Antibody Fv substitutions against a Hyphomicrobiales head decoration protein

Target, head decoration protein (residues written without a prefix): MTVLTEKLGPGSCIIQEGDHFYSRDVVVVAAGVGVTYPANTVLGKITASGKYAIYNPANNDGSQTVAAILIYPVTGEDEATVLRRHCQVKAPILNWFSGATDNQKTAGITALAALGIIAR

Starting Fv (heavy chain H: and light chain L:, each numbered sequentially): VH: EVQLVESGGGLVKPGGSLRLSCAASGFTFSDYAMHWVRQAPGKGLEWVSSIRQDGSITYYADSVKGRFTISRDNSGNSLFLQMNSLRVEDTAVYYCARAAEKGVLMSARFILANWGQGTLVTVSS VL: QSVLTQTPSASGTPGQRVTISCSGSRSNIGWGIVYWFQQFPGAAPQLLIYRNDKRASGVPARFSGSKSDTSASLAISGLRSEDEAHYYCAAVDFARRYLVFGGGTKVTVL

The two are predicted to dock like this:
Amino acid sequence: MTVLTEKLGPGSCIIQEGDHFYSRDVVVVAAGVGVTYPANTVLGKITASGKYAIYNPANNDGSQTVAAILIYPVTGEDEATVLRRHCQVKAPILNWFSGATDNQKTAGITALAALGIIAR
Amino acid sequence: EVQLVESGGGLVKPGGSLRLSCAASGFTFSDYAMHWVRQAPGKGLEWVSSIRQDGSITYYADSVKGRFTISRDNSGNSLFLQMNSLRVEDTAVYYCARAAEKGVLMSARFILANWGQGTLVTVSS
Amino acid sequence: QSVLTQTPSASGTPGQRVTISCSGSRSNIGWGIVYWFQQFPGAAPQLLIYRNDKRASGVPARFSGSKSDTSASLAISGLRSEDEAHYYCAAVDFARRYLVFGGGTKVTVL
């Protein structure tokens, strides 16, 4: 496994995973109509619907808490594959909510560790 | 009963254009994602294009991106495929297919339970 | 050039079990939304199996689907002469966001 800064591509942030896709799940992502979340977007889980949306610590619907990292791009509401547990990822290529400060990114990375997602 | 009837196939020279139509009946057309799948003579199936229920999101195989445009007229119960810059390798029977379920999610929209009879497109000098 | 790889042919005598394999990748079969289609000569394809292992309406129980890791299988138990056809696997590909097909398997009943 090589730690590199990579351009676009599915799973480009992944350094290491557990066996047989243990770190991954399929979830419903609730991107807005015509909105595309790129690969490596950090997601939170909306408590009421169980759907995933872009993580933002200013939210109050559950998506203020990190929950997963998007593996492949998705447009609109759809099923998408995510990293949810027990993996290592490349911190520099994670995609954060618009306007995220370095302190907010660091806090998000720390919170991802609670899922077993180690961003290096 | 669900019916899908393709039309608009024919013989065309390389670089030419054709527009395929698929007339739908027996169901509420706007409730279902629609698809084009093709099969070259003597060859396997190849997915070509899909369009969501309201037309807001379209998908294309890499082999046809930039040349083909999928569209739908929900009031006229019709699906279309505009094919431009046609190549010999686009020669195939083109099938219109409907998802079996109404949901927008991939697991629902690609259950291709209903197919038309196909229309032949031949691209030849 | 199909995205999924199928065995090109399979054969059996009436009453036998025939298994058709289909190989893919982490981005498609690995996520577990697999379909199988049956096609008779001169006809449109017909859905046989969806969501890995669920039979479409009217499909006999002797057809069964399964997947493991990045591979899928279709089994036809109690093979009958009317099962002679081409069989195509397909899967949702989460990287491409669309359906990818195998190259097809011709099943011959001897």

All structures and effects on binding described here were computed, and none was measured in an experiment.

With H:R52W, L:F94L and L:R97V, the mutant was predicted to be far outperformed by the starting Fv, which remained the baseline. H:R52 in CDR-H2 and L:R97 in CDR-L3 had both formed salt bridges with D78, and had hydrogen-bonded to the backbone of E77 and E79, respectively. L:F94 had packed against V26, Y72 and E79 to T81. The mutant could not be placed reliably, but losing positive charge around this acidic strand was a plausible cause.

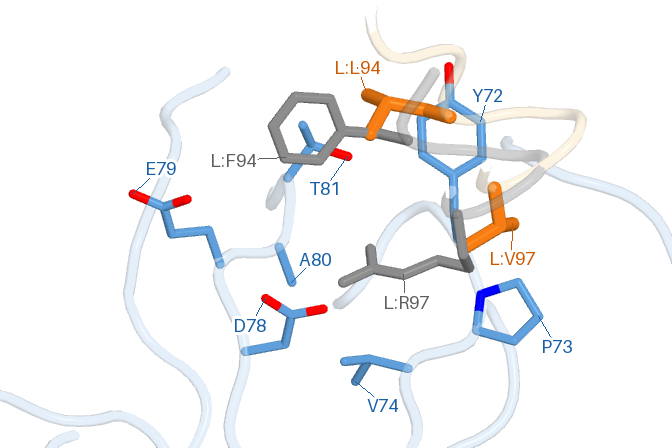
L:F94L and L:R97V overlaid on the baseline pose near Y72, D78 and E79, with old side chains gray, new ones orange and target residues blue. Here and below, any dashes link polar atoms that lie close in one sampled model; the description keeps to bonds found in a majority of the models.

The H:I57N, H:S107K, H:R109H mutant was built from the same baseline and was predicted to be a much weaker binder. H:I57 had rested on T75, while in CDR-H3, H:S107 had hydrogen-bonded to E79 and H:R109 had paired with D78. No dependable pose emerged. Histidine, shorter than arginine and mostly neutral, would be unlikely to preserve that pairing.

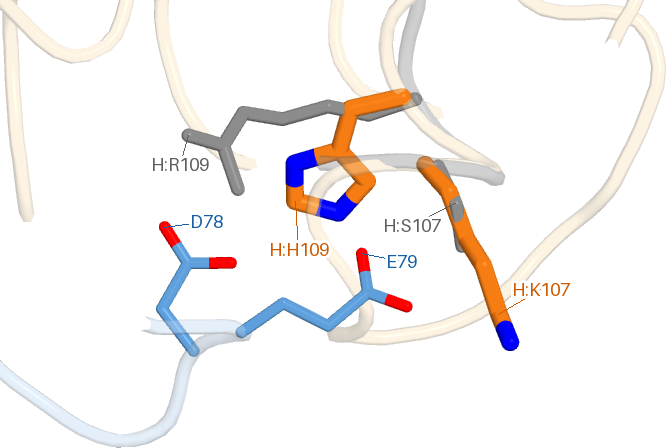
H:S107K and H:R109H overlaid on the baseline pose beside D78 and E79.

Carrying H:R52H, H:S107H and L:S27I, the modeled complex appeared less stable than the baseline. H:H107 kept the hydrogen bonds to E79 and added packing, but H:H52 held neither E77 nor D78. In CDR-L1, L:I27 only grazed Y72, where serine had packed, and L:F94 lost touch with Y72 and E79. These losses apparently outweighed the gains.

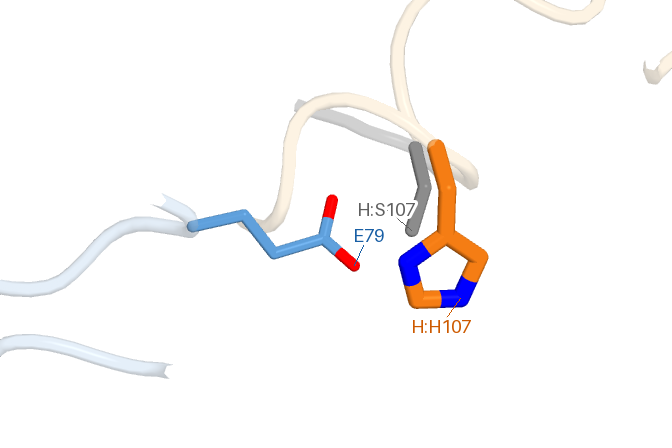
H:S107H beside E79.

With H:I57V, H:L105M and H:R109G in place, predicted binding fell sharply. H:L105 in CDR-H3 had lain against V28 and E77 to E79, and H:I57 against T75. Their replacements stayed hydrophobic, whereas glycine removed the H:R109 side chain that paired with D78. That seemed the likeliest cause, though there was no reliable pose to check.

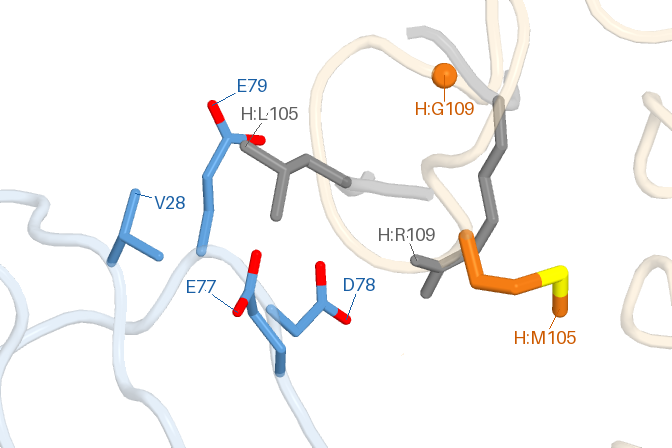
H:L105M and H:R109G overlaid on the baseline pose near V28 and E77 to E79.

Against the baseline, H:R109K, L:W31M and L:R97L lost heavily on predicted binding, and the mutant's placement was uncertain. L:W31 in CDR-L1 had covered R24 to V26, I71, Y72 and T81, a broad surface for methionine to fill. At D78, leucine could not replace the charge of L:R97, and lysine lacked the forked hydrogen-bonding group of H:R109.

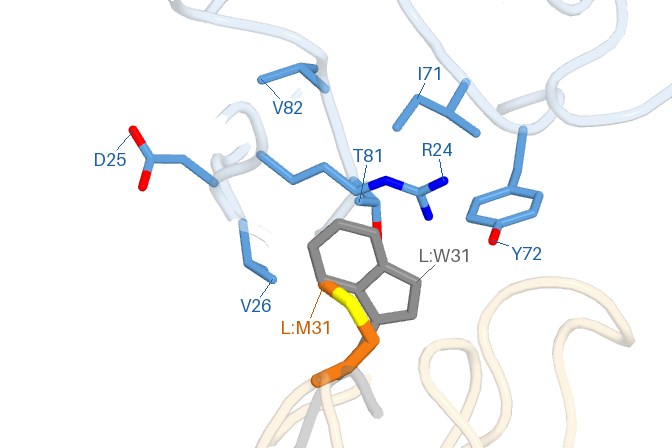
L:W31M with R24 to V26, I71, Y72 and T81.

When H:R109F, L:F94I and L:A95N were modeled, the complex was strongly destabilized and had no trustworthy pose. Phenylalanine could not form a salt bridge with D78. The two CDR-L3 substitutions also altered residues that had packed on Y72, so the causes could not be separated.

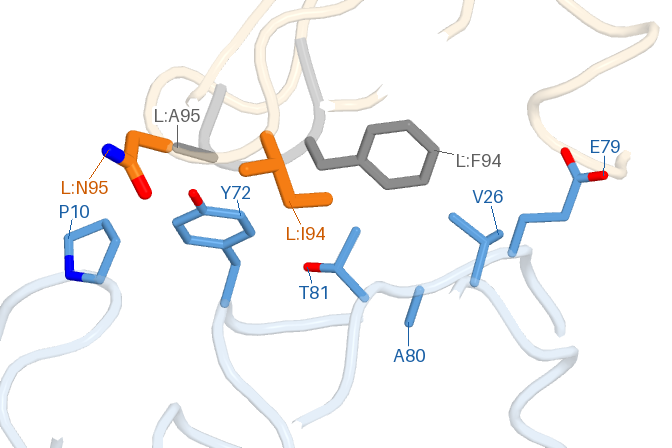
L:F94I and L:A95N overlaid on the baseline pose near V26, Y72 and E79 to T81.

Given H:R52K, H:M106L and L:F94L, the mutant was predicted to be far outperformed by the baseline. H:M106 had bonded to D78 and E79 through its backbone, which leucine could in principle also do. Lysine kept the charge of H:R52 but may have been unable to hold D78 and the E77 backbone together. Without a credible pose, this remained an inference.

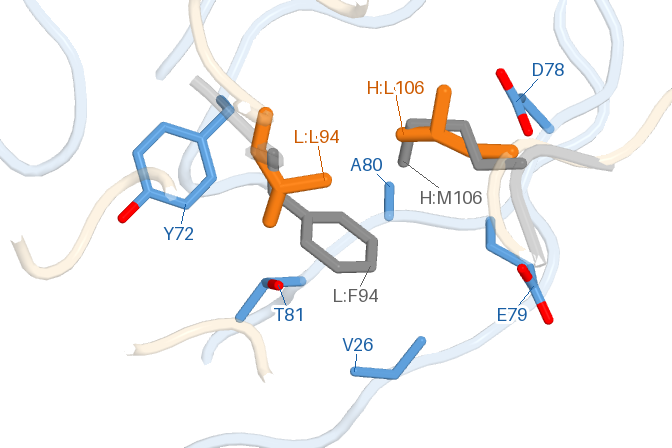
L:F94L and H:M106L with V26, Y72 and D78 to T81.

The H:L105P, H:R109K, L:S27Y mutant was also predicted to be a much weaker binder, with no settled pose. Proline could have distorted CDR-H3 where leucine had met V28 and the acidic strand, and tyrosine added bulk where serine had touched Y72. Every mutant lacking H:R109 had so far fared badly, even with lysine, suggesting that charge alone was insufficient at D78.

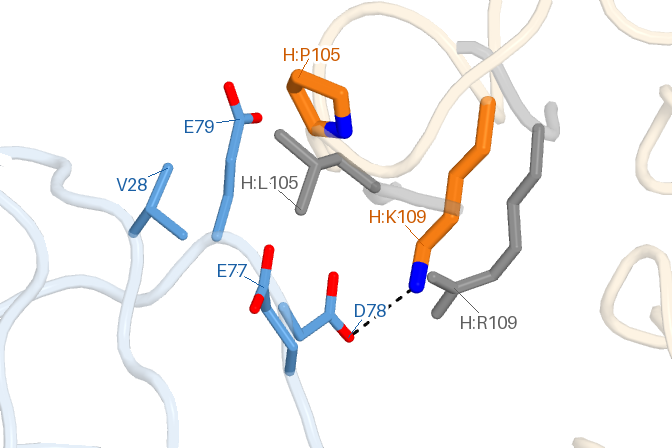
H:L105P and H:R109K overlaid on the baseline pose near V28 and E77 to E79.

Carrying L:S27D, L:G30S and L:F94L, the modeled complex appeared more stable, and this mutant became the baseline. L:D27 kept the packing on Y72 and added a hydrogen bond, for which a carboxylate is a good acceptor. L:L94 retained only V26 and E79, and L:S30 made no lasting contact where glycine had brushed F21. Nearby, L:W31 gained F21 and L:R26 no longer sat close to the like-charged R24, although L:R97 lost its packing on V74. The new bond and reduced repulsion may both have helped. L:F94L was evidently tolerated here, casting suspicion on its partners in the earlier mutants.

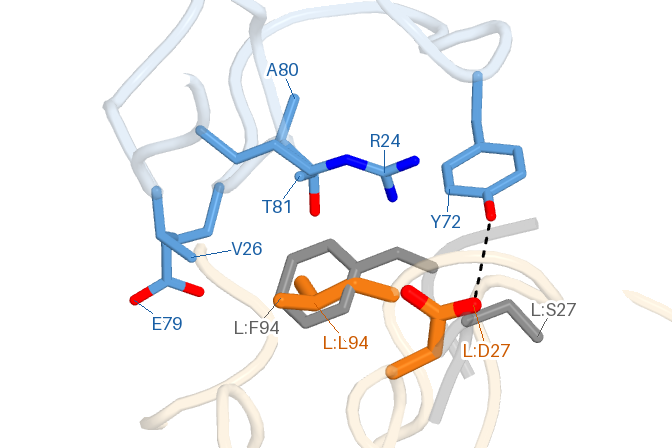
L:F94L and L:S27D with R24, V26, Y72 and E79 to T81.

With H:Y59D, L:L94M and L:R97N added to this baseline, predicted binding fell. L:N97 hydrogen-bonded to the P73 backbone but gave up arginine's D78 salt bridge and E79 backbone bond. L:M94 kept V26 and traded E79 for Y72 and A80. In CDR-H2, H:D59 made no stable contact where tyrosine had skimmed T75 and D78. H:R52 and H:M106 also lost hydrogen bonds to E77 and E79, respectively, so the hold on the acidic strand seemed to loosen overall.

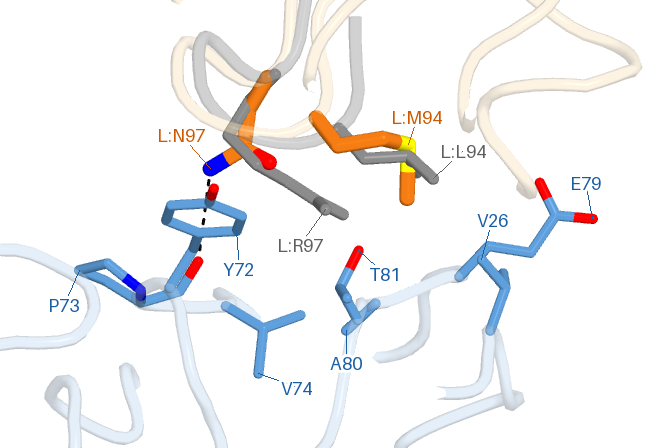
L:L94M and L:R97N with V26, Y72 to V74 and E79 to T81.

Against the baseline, H:S107R, L:R26Y and L:A95R won on predicted binding, and all three were carried forward. H:R107 replaced serine's hydrogen bonds to E79 with a salt bridge and packing. L:Y26 kept F21 and extended onto H20, a target loop suited to an aromatic partner. L:R95 packed on Y72 as alanine had, while L:W31 lost T81. The salt bridge and wider ring contact were plausible contributors, but neither was tested alone. The earlier mutant with H:S107K had also lost H:R109, so it had not ruled out a positive charge here.

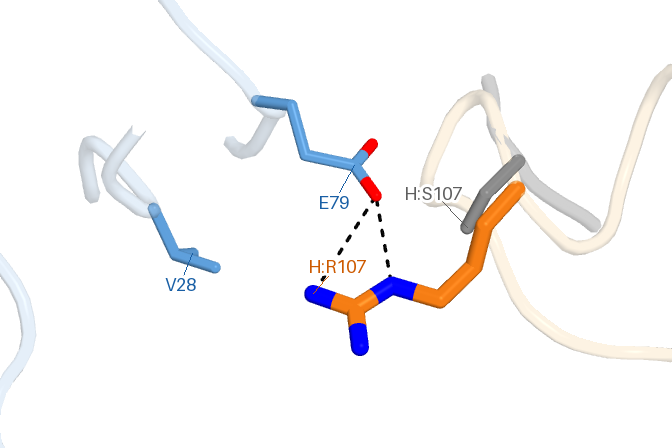
H:S107R with V28 and E79.

When H:L105N, H:R109H and L:R97N were modeled on the new baseline, the complex was greatly destabilized and could not be positioned reliably. Two arginines that had paired with D78 were gone, and a small polar residue replaced the leucine against V28. H:R107 apparently could not compensate.

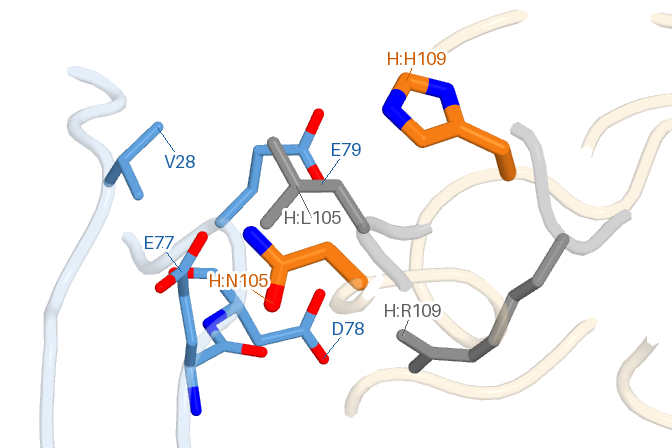
H:L105N and H:R109H overlaid on the baseline pose near V28 and E77 to E79.

Given H:L105Y, L:D27M and L:W31E, the mutant was predicted to be outperformed by the baseline. H:Y105 kept leucine's packing and added a hydrogen bond to E77, while L:E31 formed a salt bridge with R24 and a hydrogen bond to Y72. However, tryptophan's packing on F21 and V26 disappeared, and L:M27 touched Y72 without aspartate's hydrogen bond. L:L94 also left V26, and H:M106 lost its backbone bond to E79. The new polar contacts seemingly did not make up for these losses.

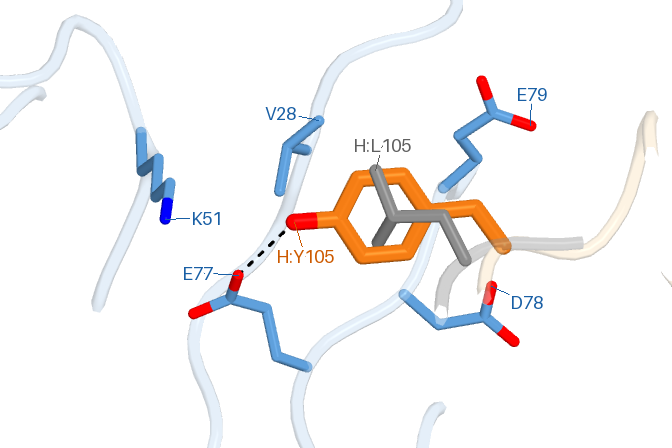
H:L105Y with V28, K51 and E77 to E79.

The L:Y26F, L:D27S, L:R95F mutant was built from the same baseline and was predicted to be the weaker binder. L:F26 kept H20 and F21, and L:F95 spread from Y72 onto F21, R24 and T81. Yet L:S27 no longer held Y72, and both the H:M106 backbone bond and the L:L94 packing at E79 were lost. Wider aromatic packing apparently did not offset this.

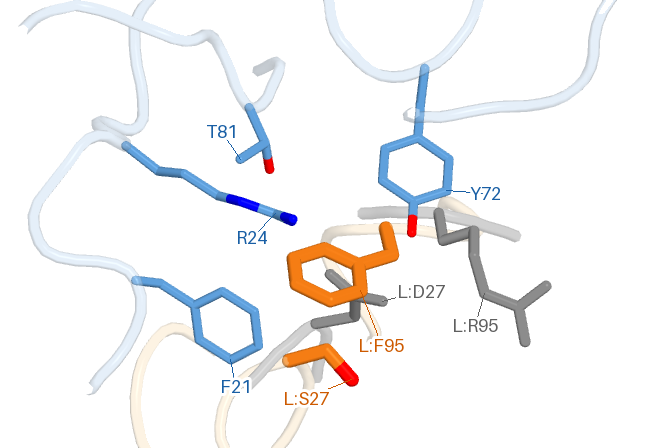
L:R95F and L:D27S with F21, R24, Y72 and T81.

The best design overall carried H:S107R, L:R26Y, L:S27D, L:G30S, L:F94L and L:A95R. It was predicted to bind better than the starting Fv, with moderate confidence in the modeled interface.

Final Fv: VH: EVQLVESGGGLVKPGGSLRLSCAASGFTFSDYAMHWVRQAPGKGLEWVSSIRQDGSITYYADSVKGRFTISRDNSGNSLFLQMNSLRVEDTAVYYCARAAEKGVLMRARFILANWGQGTLVTVSS VL: QSVLTQTPSASGTPGQRVTISCSGSYDNISWGIVYWFQQFPGAAPQLLIYRNDKRASGVPARFSGSKSDTSASLAISGLRSEDEAHYYCAAVDLRRRYLVFGGGTKVTVL

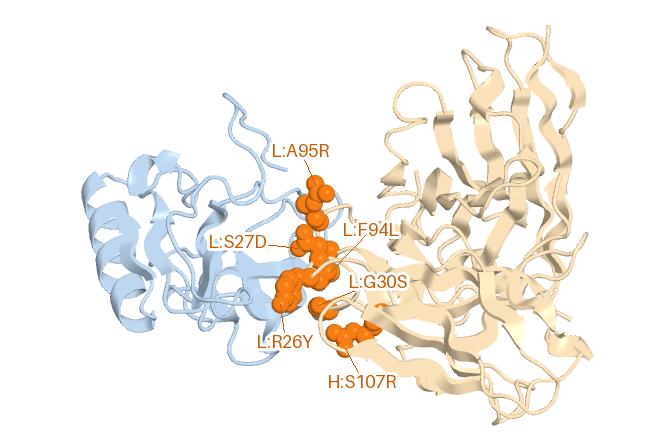
The whole final complex, with the target pale blue, the binder pale orange and side chains that differ from the start shown as orange spheres.

The predictions favored a binder that surrounded the acidic E77 to E79 strand with arginines: H:R52, H:R109 and L:R97 at D78, and H:R107 at E79. The backbone bonds of H:M106 supported this hold, with hydrophobic packing from H:L105 on V28 and H:I57 on T75. On the neighboring surface, they favored aromatic residues at L:26 and L:31 against H20, F21 and V26, and aspartate at L:27 to hydrogen-bond with Y72. Leucine sufficed at L:94, and arginine was accommodated at L:95.

They disfavored replacing any of the arginines at D78, including lysine swaps at H:52 and H:109, and giving up L:W31 or the bond from L:D27. Extra contacts elsewhere did not rescue mutants that lost the H:M106 bond to E79. Because substitutions always came in groups, these preferences were inferred from combinations rather than established for single residues.